# Substitutions in a minibinder against Cas2

The target was the CRISPR-associated endoribonuclease Cas2 from an unclassified Eubacterium.

Target sequence: MHRRRAVVLVMYDLPVKTGENKKESDKFRRYLIHHGYVFIQKSIYAKLLRNKATLRHEVSLLKKEAPKGGIINILPLCIDDFRKMESVSESPFNISMFADDMIIV

Starting binder sequence: EHYTINLSMFSPEKKAEMKKLARLFQEYGSIPSIDKIRKKYSKQLFKLYVKLQDPKLTSEEKKQELIDKMVKIARKAIKVVEEELAKQ

Predicted complex (target, then binder):
């Protein structure tokens, strides 16, 4: 029995009108980058997990770090469904190579 | 304290260098001296990787500079690991 790798897709809309809003929004973005999330497009990040067993823990961590006062949606996906993403315009994000070009160090 | 790095922006030769390092860390990481080397170089690599992933970074030249720095670190780490393994 083998496990499929999972993707955690994070989509957010955080207020950025005040200095404190900007500070909290930037803090969350930096958290995502520091914890292995890859930028896809404005306010959308994805992280590849080695297997589904770590999904619940990853979501729990995101809920703990999420700022209040905005919208944050967290969508777990299997890697095969994530790979079905299609771009209707030119995008620097290469979905077909996303999982094949990951290393752990 | 392992770090995940996406190599999609790396040329094939540079990907191969990064993958070689990751394979050495995975294969020999149970050896305490190799684990110490991994922790040191993984932190250096990840600091640069965070900069590479900054959405405010738009200059392709600056992105390539960060990638080249990461590859240089990986090459150094490979040499240090191989020298340590030769002592085992």
């Amino acid at each position: 029995m083998h496990r499929r790798r999972a993707v955690v897709l994070v989509m957010y809309d955080l207020p950025v009108k005040t200095g404190e809003n900007k500070k909290e929004s930037d803090k969350f973005r930096r958290y995502l980058i520091h914890h292995g999330y890859v930028f896809i497009q404005k306010s959308i990040y994805a992280k590849l997990l080695r297997n589904k067993a770590t999904l619940r823990h990853e979501v729990s961590l995101l809920k703990k770090e999420a700022p209040k006062g905005g919208i944050i949606n967290i969508l777990p996906l299997c890697i095969d469904d994530f790979r079905k993403m299609e771009s209707v315009s030119e995008s620097p994000f290469n979905i077909s190579m996303f999982a094949d070009d990951m290393i752990i160090v | 304290e392992h770090y995940t790095i996406n190599l999609s922006m790396f040329s094939p030769e540079k990907k191969a260098e990064m993958k070689k390092l990751a394979r050495l860390f995975q294969e020999y990481g149970s050896i305490p001296s190799i684990d110490k080397i991994r922790k040191k170089y993984s932190k250096q690599l990840f600091k640069l990787y965070v900069k590479l992933q900054d959405p405010k970074l738009t200059s392709e030249e600056k992105k390539q500079e960060l990638i080249d720095k990461m590859v240089k670190i990986a090459r150094k780490a490979i040499k240090v690991v191989e020298e340590e393994l030769a002592k085992q």

All structures and outcomes below are computed predictions, untested by experiment.

## Ile5→Leu + Phe46→Asn + Lys62→Leu

The first candidate ranked about level with the starting binder, which remained the template, the design on which further substitutions were made. In the binder's strand, Leu5 kept the backbone hydrogen bond to target Ile103 and added contact with target Val105. In the second helix, Asn46 gave up the contacts that phenylalanine had made with target Ile33 and His34. Position 62, in the third helix, had no lasting target contact either way. The pose shifted, and gains and losses may have cancelled.

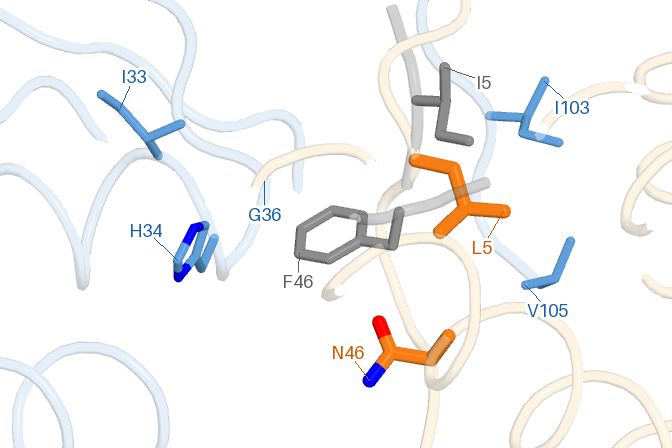
Ile5→Leu and Phe46→Asn near target Ile33, His34, Ile103 and Val105, with old side chains gray, new ones orange and target residues blue. Here and below, any dashes link polar atoms that lie close in one sampled model; only those that persist from model to model count as bonds in the text.

## Ser8→Tyr + Phe46→Ile + Val50→Glu

These substitutions brought a large predicted gain, and the candidate became the template. In the loop after the strand, Ser8 had only grazed target Asp101, whereas Tyr8 lay against target Val38 and Phe93. Ile46 retained contact with target His34. Val50 had scarcely reached target Ile33, but Glu50 met target Arg30 and hydrogen-bonded to His34, placing an acid beside a basic patch. Binder Thr4 also gained a backbone hydrogen bond to His34. No single substitution could be credited.

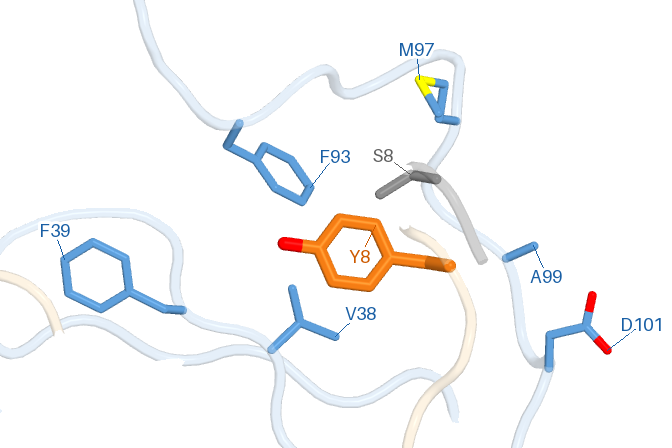
Ser8→Tyr beside target Val38, Phe93, Met97 and Asp101.

## Tyr8→Trp + Gln53→Tyr + Lys63→Phe

This candidate ranked far worse and was dropped. In the template, Tyr8 had rested on target Val38 and Phe93, Gln53 of the second helix on target Ile33, and Lys63 had brushed target Pro92. The larger aromatic groups may have crowded the interface, but the candidate could not be placed reliably, leaving the cause unknown.

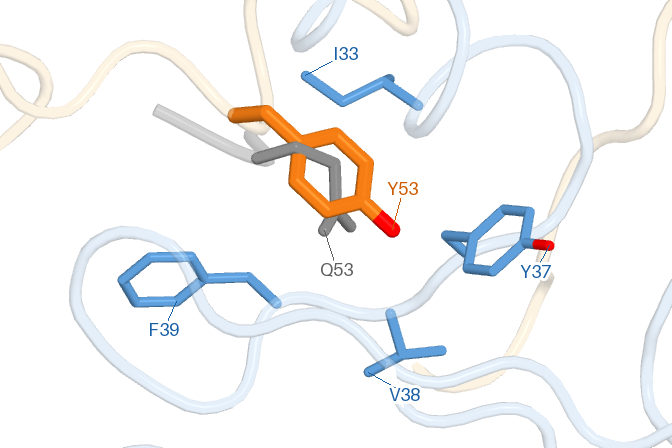
Gln53→Tyr near target Ile33, Tyr37, Val38 and Phe39.

## Lys19→Leu + Glu50→Gln

Predicted affinity decreased with this pair, so the template stood. In the first helix, Leu19 exchanged a salt bridge to target Asp101 for nonpolar contact with target Ile103. Gln50 still touched target Arg30 and hydrogen-bonded to target His34, but no longer nestled against the histidine. Each substitution removed a charge that faced an opposite one, so either could have contributed.

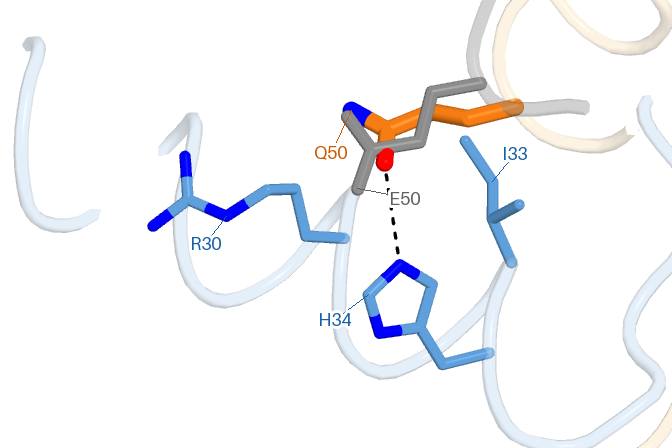
Glu50→Gln beside target Arg30, Ile33 and His34.

## Glu1→Gln

Replacing the binder's first residue left the ranking essentially unchanged, and the substitution was not kept. Glu1 had no persistent partner, and Gln1 only skimmed target Val105. Charge apparently mattered little at this loose end.

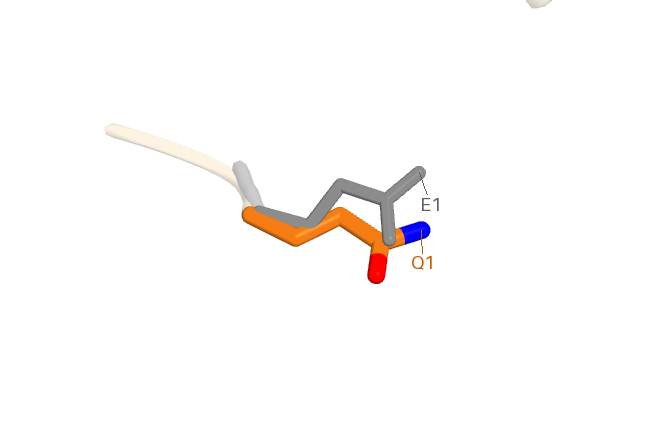
Glu1→Gln, with no target residue near enough to be drawn.

## Glu50→Arg

Reversing the charge at position 50 produced a predicted loss, and glutamate was retained. Arg50 still touched target His34 but lost the hydrogen bond to it and the contact with target Arg30. The binder's strand also lost its hold on target His34 and His35. Repulsion between the two arginines was a plausible cause.

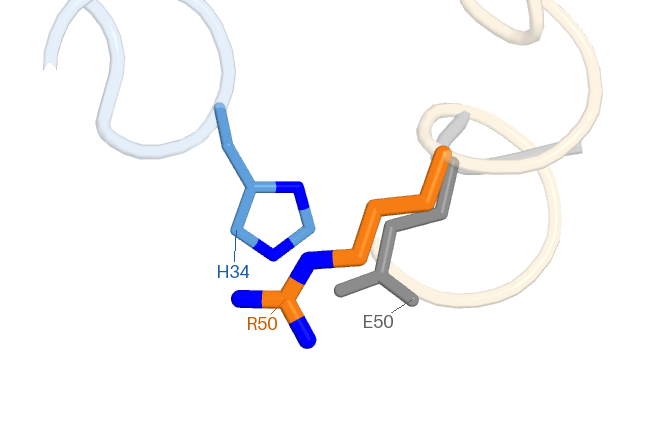
Glu50→Arg beside target His34, with the old binder laid onto the new pose.

## Arg38→Trp + Gln53→Arg

With these substitutions in the second helix, predicted affinity decreased sharply, and both were discarded. Arg38 had lain against the target's last residue, Val105, and Gln53 against target Ile33. No dependable pose emerged. A rigid indole may have fitted poorly at position 38, or a positive charge at 53 may have been unwelcome near the target's arginines.

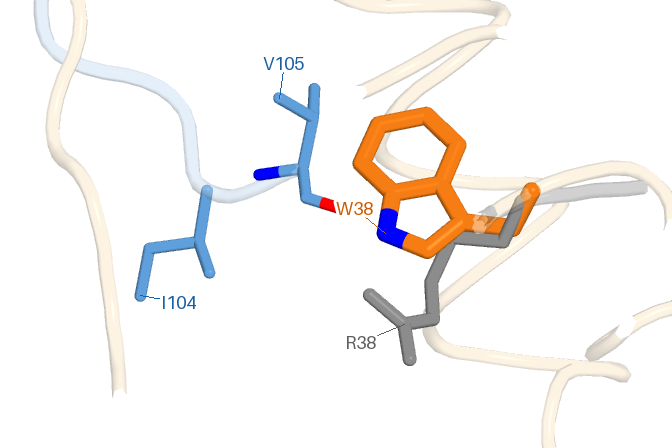
Arg38→Trp near target Ile104 and Val105, with the variant laid onto the earlier design's pose.

## Lys19→Arg + Tyr49→His

This pair made no appreciable difference to the ranking and was not carried forward. Arg19 preserved the salt bridge to target Asp101, suggesting that either basic side chain could serve. In the second helix, the smaller His49 kept only a trace of tyrosine's contact with target Ile33. Elsewhere, binder Gln53 gained a hydrogen bond to the backbone of target Tyr37, while binder Ile5 lost its packing against target Ile103.

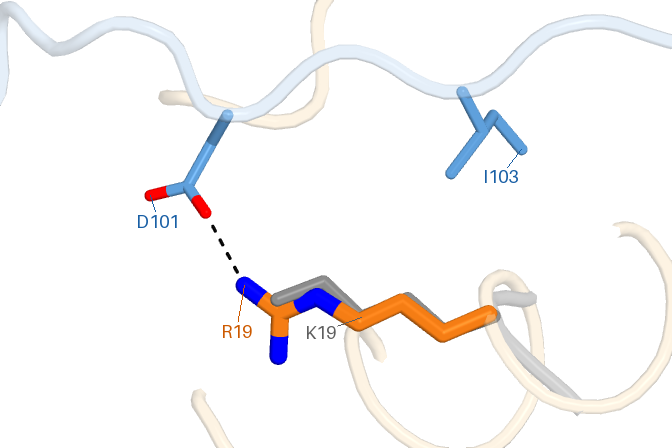
Lys19→Arg beside target Asp101 and Ile103.

## Tyr8→Ser

Restoring serine at position 8 left predicted affinity about the same, and the template kept its tyrosine. Ser8 touched target Met97 in place of Val38 and Phe93. The ring was thus dispensable in this setting, which implied that the earlier large gain had come mainly from Ile46, Glu50 or both.

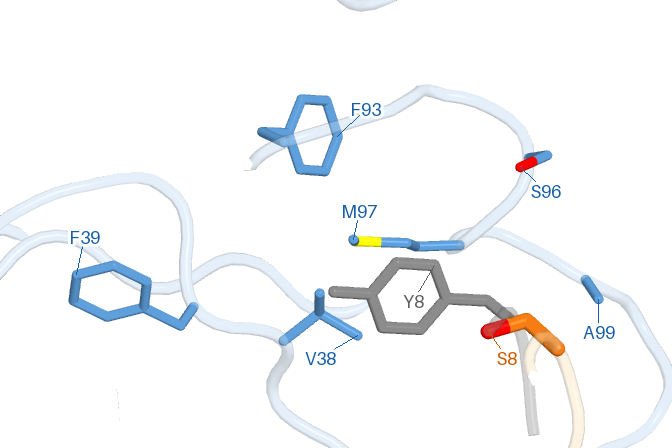
Tyr8→Ser near target Val38, Phe93 and Met97.

## Ile46→Leu + Glu50→Gln + Gln53→Asn

The candidate with these three conservative substitutions ranked worse and was set aside. Leu46 still met target His34, and Asn53 still met target Ile33. Gln50, however, kept only target Arg30, losing both its packing and its hydrogen bond with His34. This again pointed toward a preference for glutamate, although the glutamine had not been tested alone.

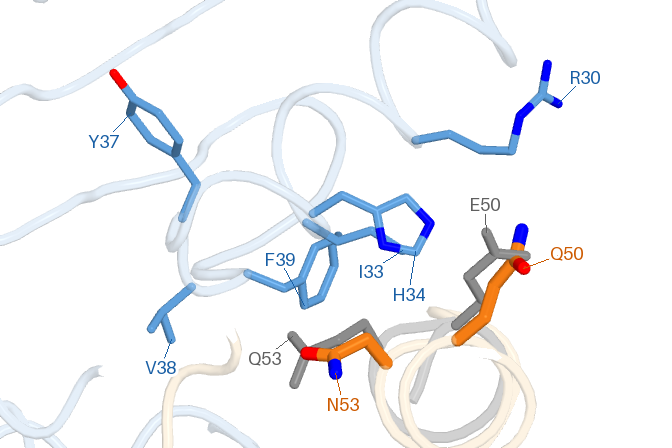
Glu50→Gln and Gln53→Asn near target Arg30, Ile33, His34 and Phe39.

## Ile5→Leu

On its own, this substitution increased predicted affinity greatly and gave a new template. Both isomers hydrogen-bonded through the backbone to target Ile103 and lay against Ile103 and Val105, so their own contacts did not explain the result. The neighbors did change: binder Thr4 gained a backbone hydrogen bond to target Gly36, and binder Asn6 bonded to the backbone of target Met97. Moving the side-chain branch away from the backbone may have let the strand settle more closely. In the first candidate, the accompanying substitutions or the different template may have hidden this benefit.

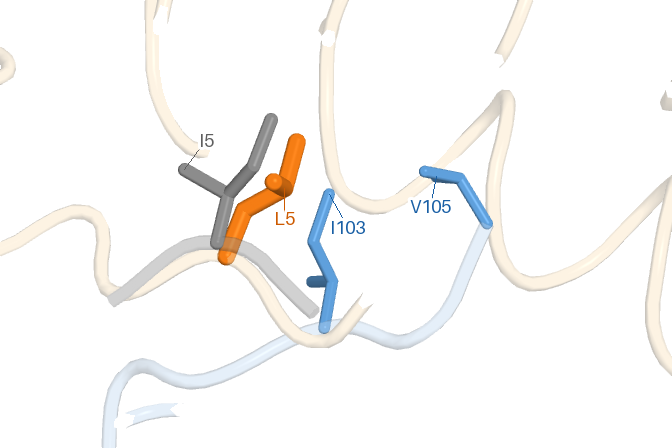
Ile5→Leu beside target Ile103 and Val105.

## Leu7→Ile + Tyr49→Trp

A predicted gain followed from this pair, and both entered the template. Just past the strand, Ile7 kept the backbone hydrogen bond to target Asp101 and the contact with target Ile103, while also pressing against Asp101. Trp49 covered target Ile33 as tyrosine had and added a hydrogen bond to its backbone, presumably through the indole NH. Binder Pro55 gained contact with target Arg29, though Leu5 lost its packing against Ile103. Either substitution, or both, could have been responsible.

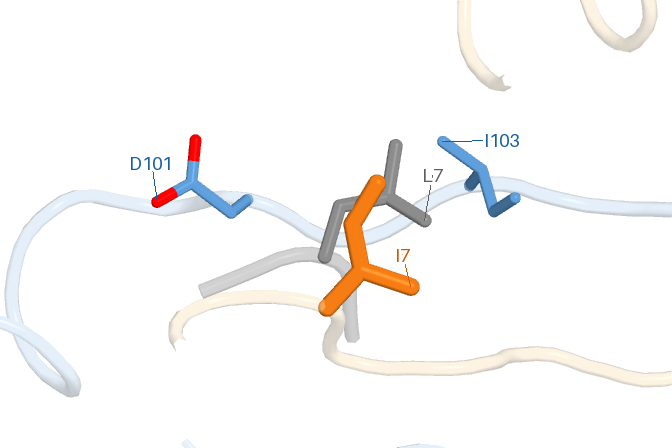
Leu7→Ile beside target Asp101 and Ile103.

## Met18→Arg + Leu45→Arg

Introducing these arginines caused a large predicted loss, and neither was kept. Met18, in the first helix, had rested on target Ile103, and Leu45, in the second, had lightly touched target Val105. The candidate had no trustworthy placement. Charged groups probably suited these nonpolar partners poorly, and may also have disturbed the binder's own core.

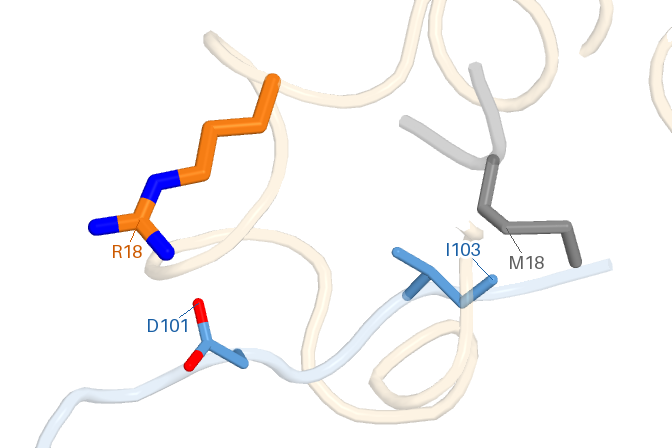
Met18→Arg near target Asp101 and Ile103, with the variant laid onto the earlier design's pose.

## Thr4→Leu

This substitution in the strand ranked better and was adopted into the template. Leu4 preserved threonine's backbone hydrogen bonds to target His34 and Gly36 and its contacts with target His35, Gly36 and Met102, then reached further to Ile104. Binder Asn6 gained hydrogen bonds to the backbone of target Ala99 and Asp101, and binder Tyr8 gained contact with target Phe93. The longer nonpolar side chain probably filled the space between the target's His35 loop and its terminal strand more completely.

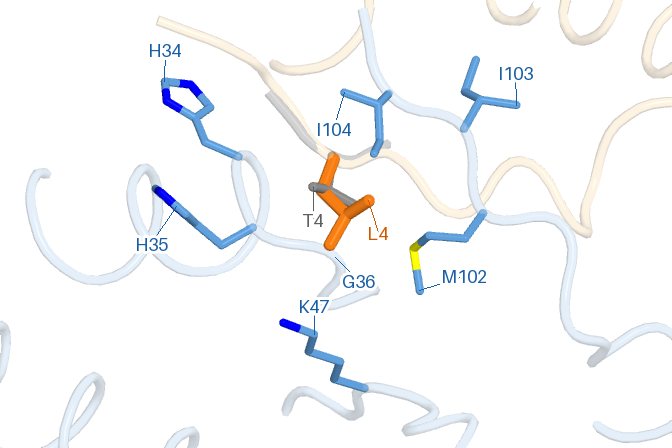
Thr4→Leu among target His34, His35, Gly36, Met102 and Ile104.

## Phe25→His + Glu50→Phe

Predicted affinity decreased steeply with this pair, and the template was unchanged. In the first helix, Phe25 had lain against target Val105, whereas the more polar His25 only grazed Ile104 and Val105. Phe50 contacted target Arg29, Arg30 and Ile33 but lost His34, having neither a charge nor a hydrogen-bonding group. The result fitted the earlier losses at position 50, though His25 may have shared the blame.

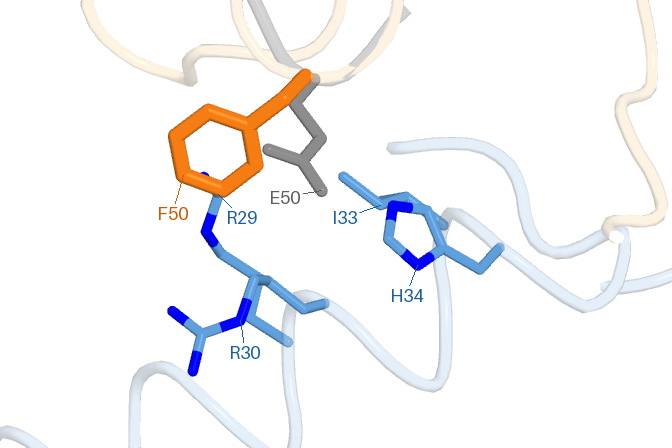
Glu50→Phe beside target Arg29, Arg30, Ile33 and His34.

## Phe25→Trp

Enlarging the ring at position 25 was roughly neutral in the ranking, so phenylalanine stayed. Trp25 still met target Val105, but binder Arg38 and Ser42 lost their contacts with that residue. The indole seemed to take over their share of the valine without adding anything overall.

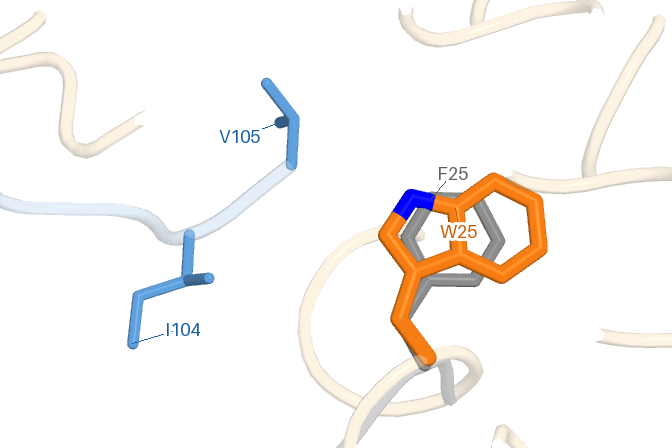
Phe25→Trp beside target Ile104 and Val105.

## Lys15→Leu + Ile46→Gln

This candidate ranked far below the template and was rejected. Lys15, in the first helix, had formed a salt bridge with target Asp101, which leucine could not supply. Ile46 had offered target His34 a nonpolar surface, which glutamine would make more polar. Without a credible pose, the two effects could not be told apart.

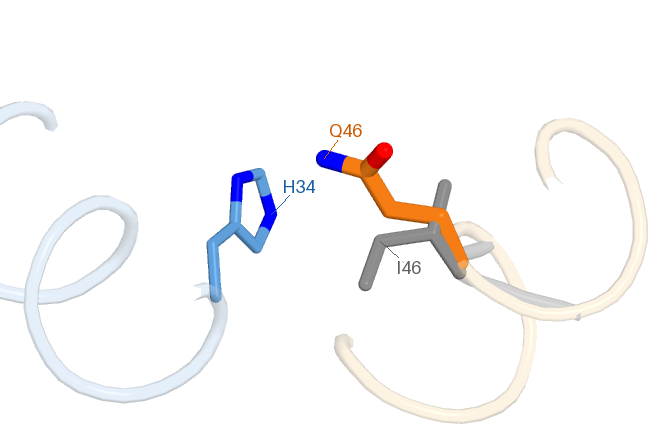
Ile46→Gln near target His34, with the variant laid onto the earlier design's pose.

## Tyr8→Gly

Removing the side chain at position 8 gave a predicted loss, and tyrosine was kept. Tyr8 had by now spanned target Val38, Phe93, Met97 and Phe98, whereas Gly8 only brushed Met97 and Asp101. Binder Met9 picked up contact with Met97, but binder Asn6 lost its hydrogen bond to the Asp101 backbone. Since serine had been tolerated earlier, the loss may have reflected glycine's flexibility, or a greater reliance on the ring in this later template.

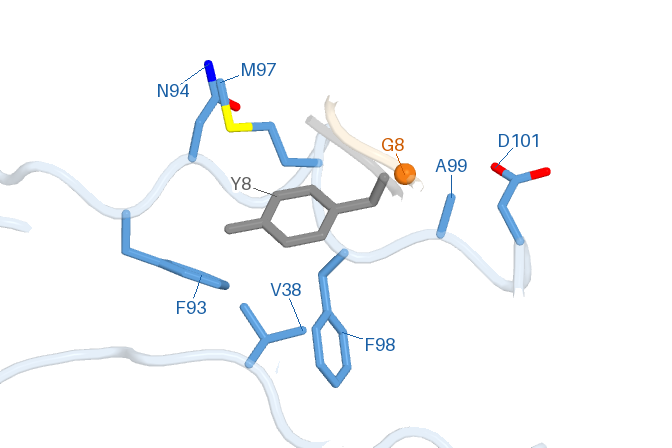
Tyr8→Gly near target Val38, Phe93, Met97, Phe98 and Asp101.

## The resulting design

The best design was the template formed at Thr4→Leu. It carried Thr4→Leu + Ile5→Leu + Leu7→Ile + Ser8→Tyr + Phe46→Ile + Tyr49→Trp + Val50→Glu, ranked far better than the starting binder, and had a confidently predicted interface.

Final binder sequence: EHYLLNIYMFSPEKKAEMKKLARLFQEYGSIPSIDKIRKKYSKQLIKLWEKLQDPKLTSEEKKQELIDKMVKIARKAIKVVEEELAKQ

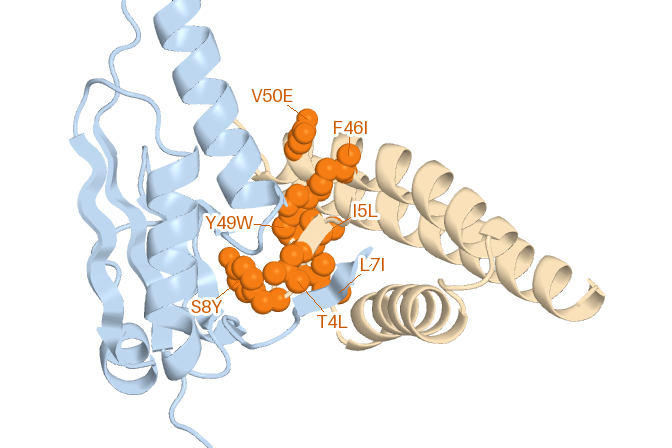
The whole final complex, with the target pale blue, the binder pale orange and side chains that differ from the start as orange spheres.

## What the predictions favored

The predictions favored a binder whose residues 3 to 7 paired, backbone to backbone, with target Asp101, Ile103 and Val105 on one side and His34 and Gly36 on the other. Leucine at binder positions 4 and 5 had the clearest support, each having improved the ranking alone. Ile7 and Asn6 extended the hold, and Tyr8 covered the nonpolar patch around target Phe93, although serine had sufficed in an earlier template.

Around the target's terminal strand, the favored design placed nonpolar Met18 and Ala22 against Ile103, an aromatic ring at position 25 against Val105, and basic Lys15 and Lys19 against Asp101. On the target's helix, it placed Ile46 against His34, Trp49 and Gln53 against Ile33, and acidic Glu50 between Arg30 and His34. Every candidate that replaced that glutamate ranked worse.

The predictions argued against arginine at position 50 and glycine at position 8. Less certainly, because the substitutions came in combinations, they disfavored removing the positive charges near target Asp101, putting charged or polar groups at binder positions 18, 25, 45 and 46, and adding bulk at positions 38 and 53.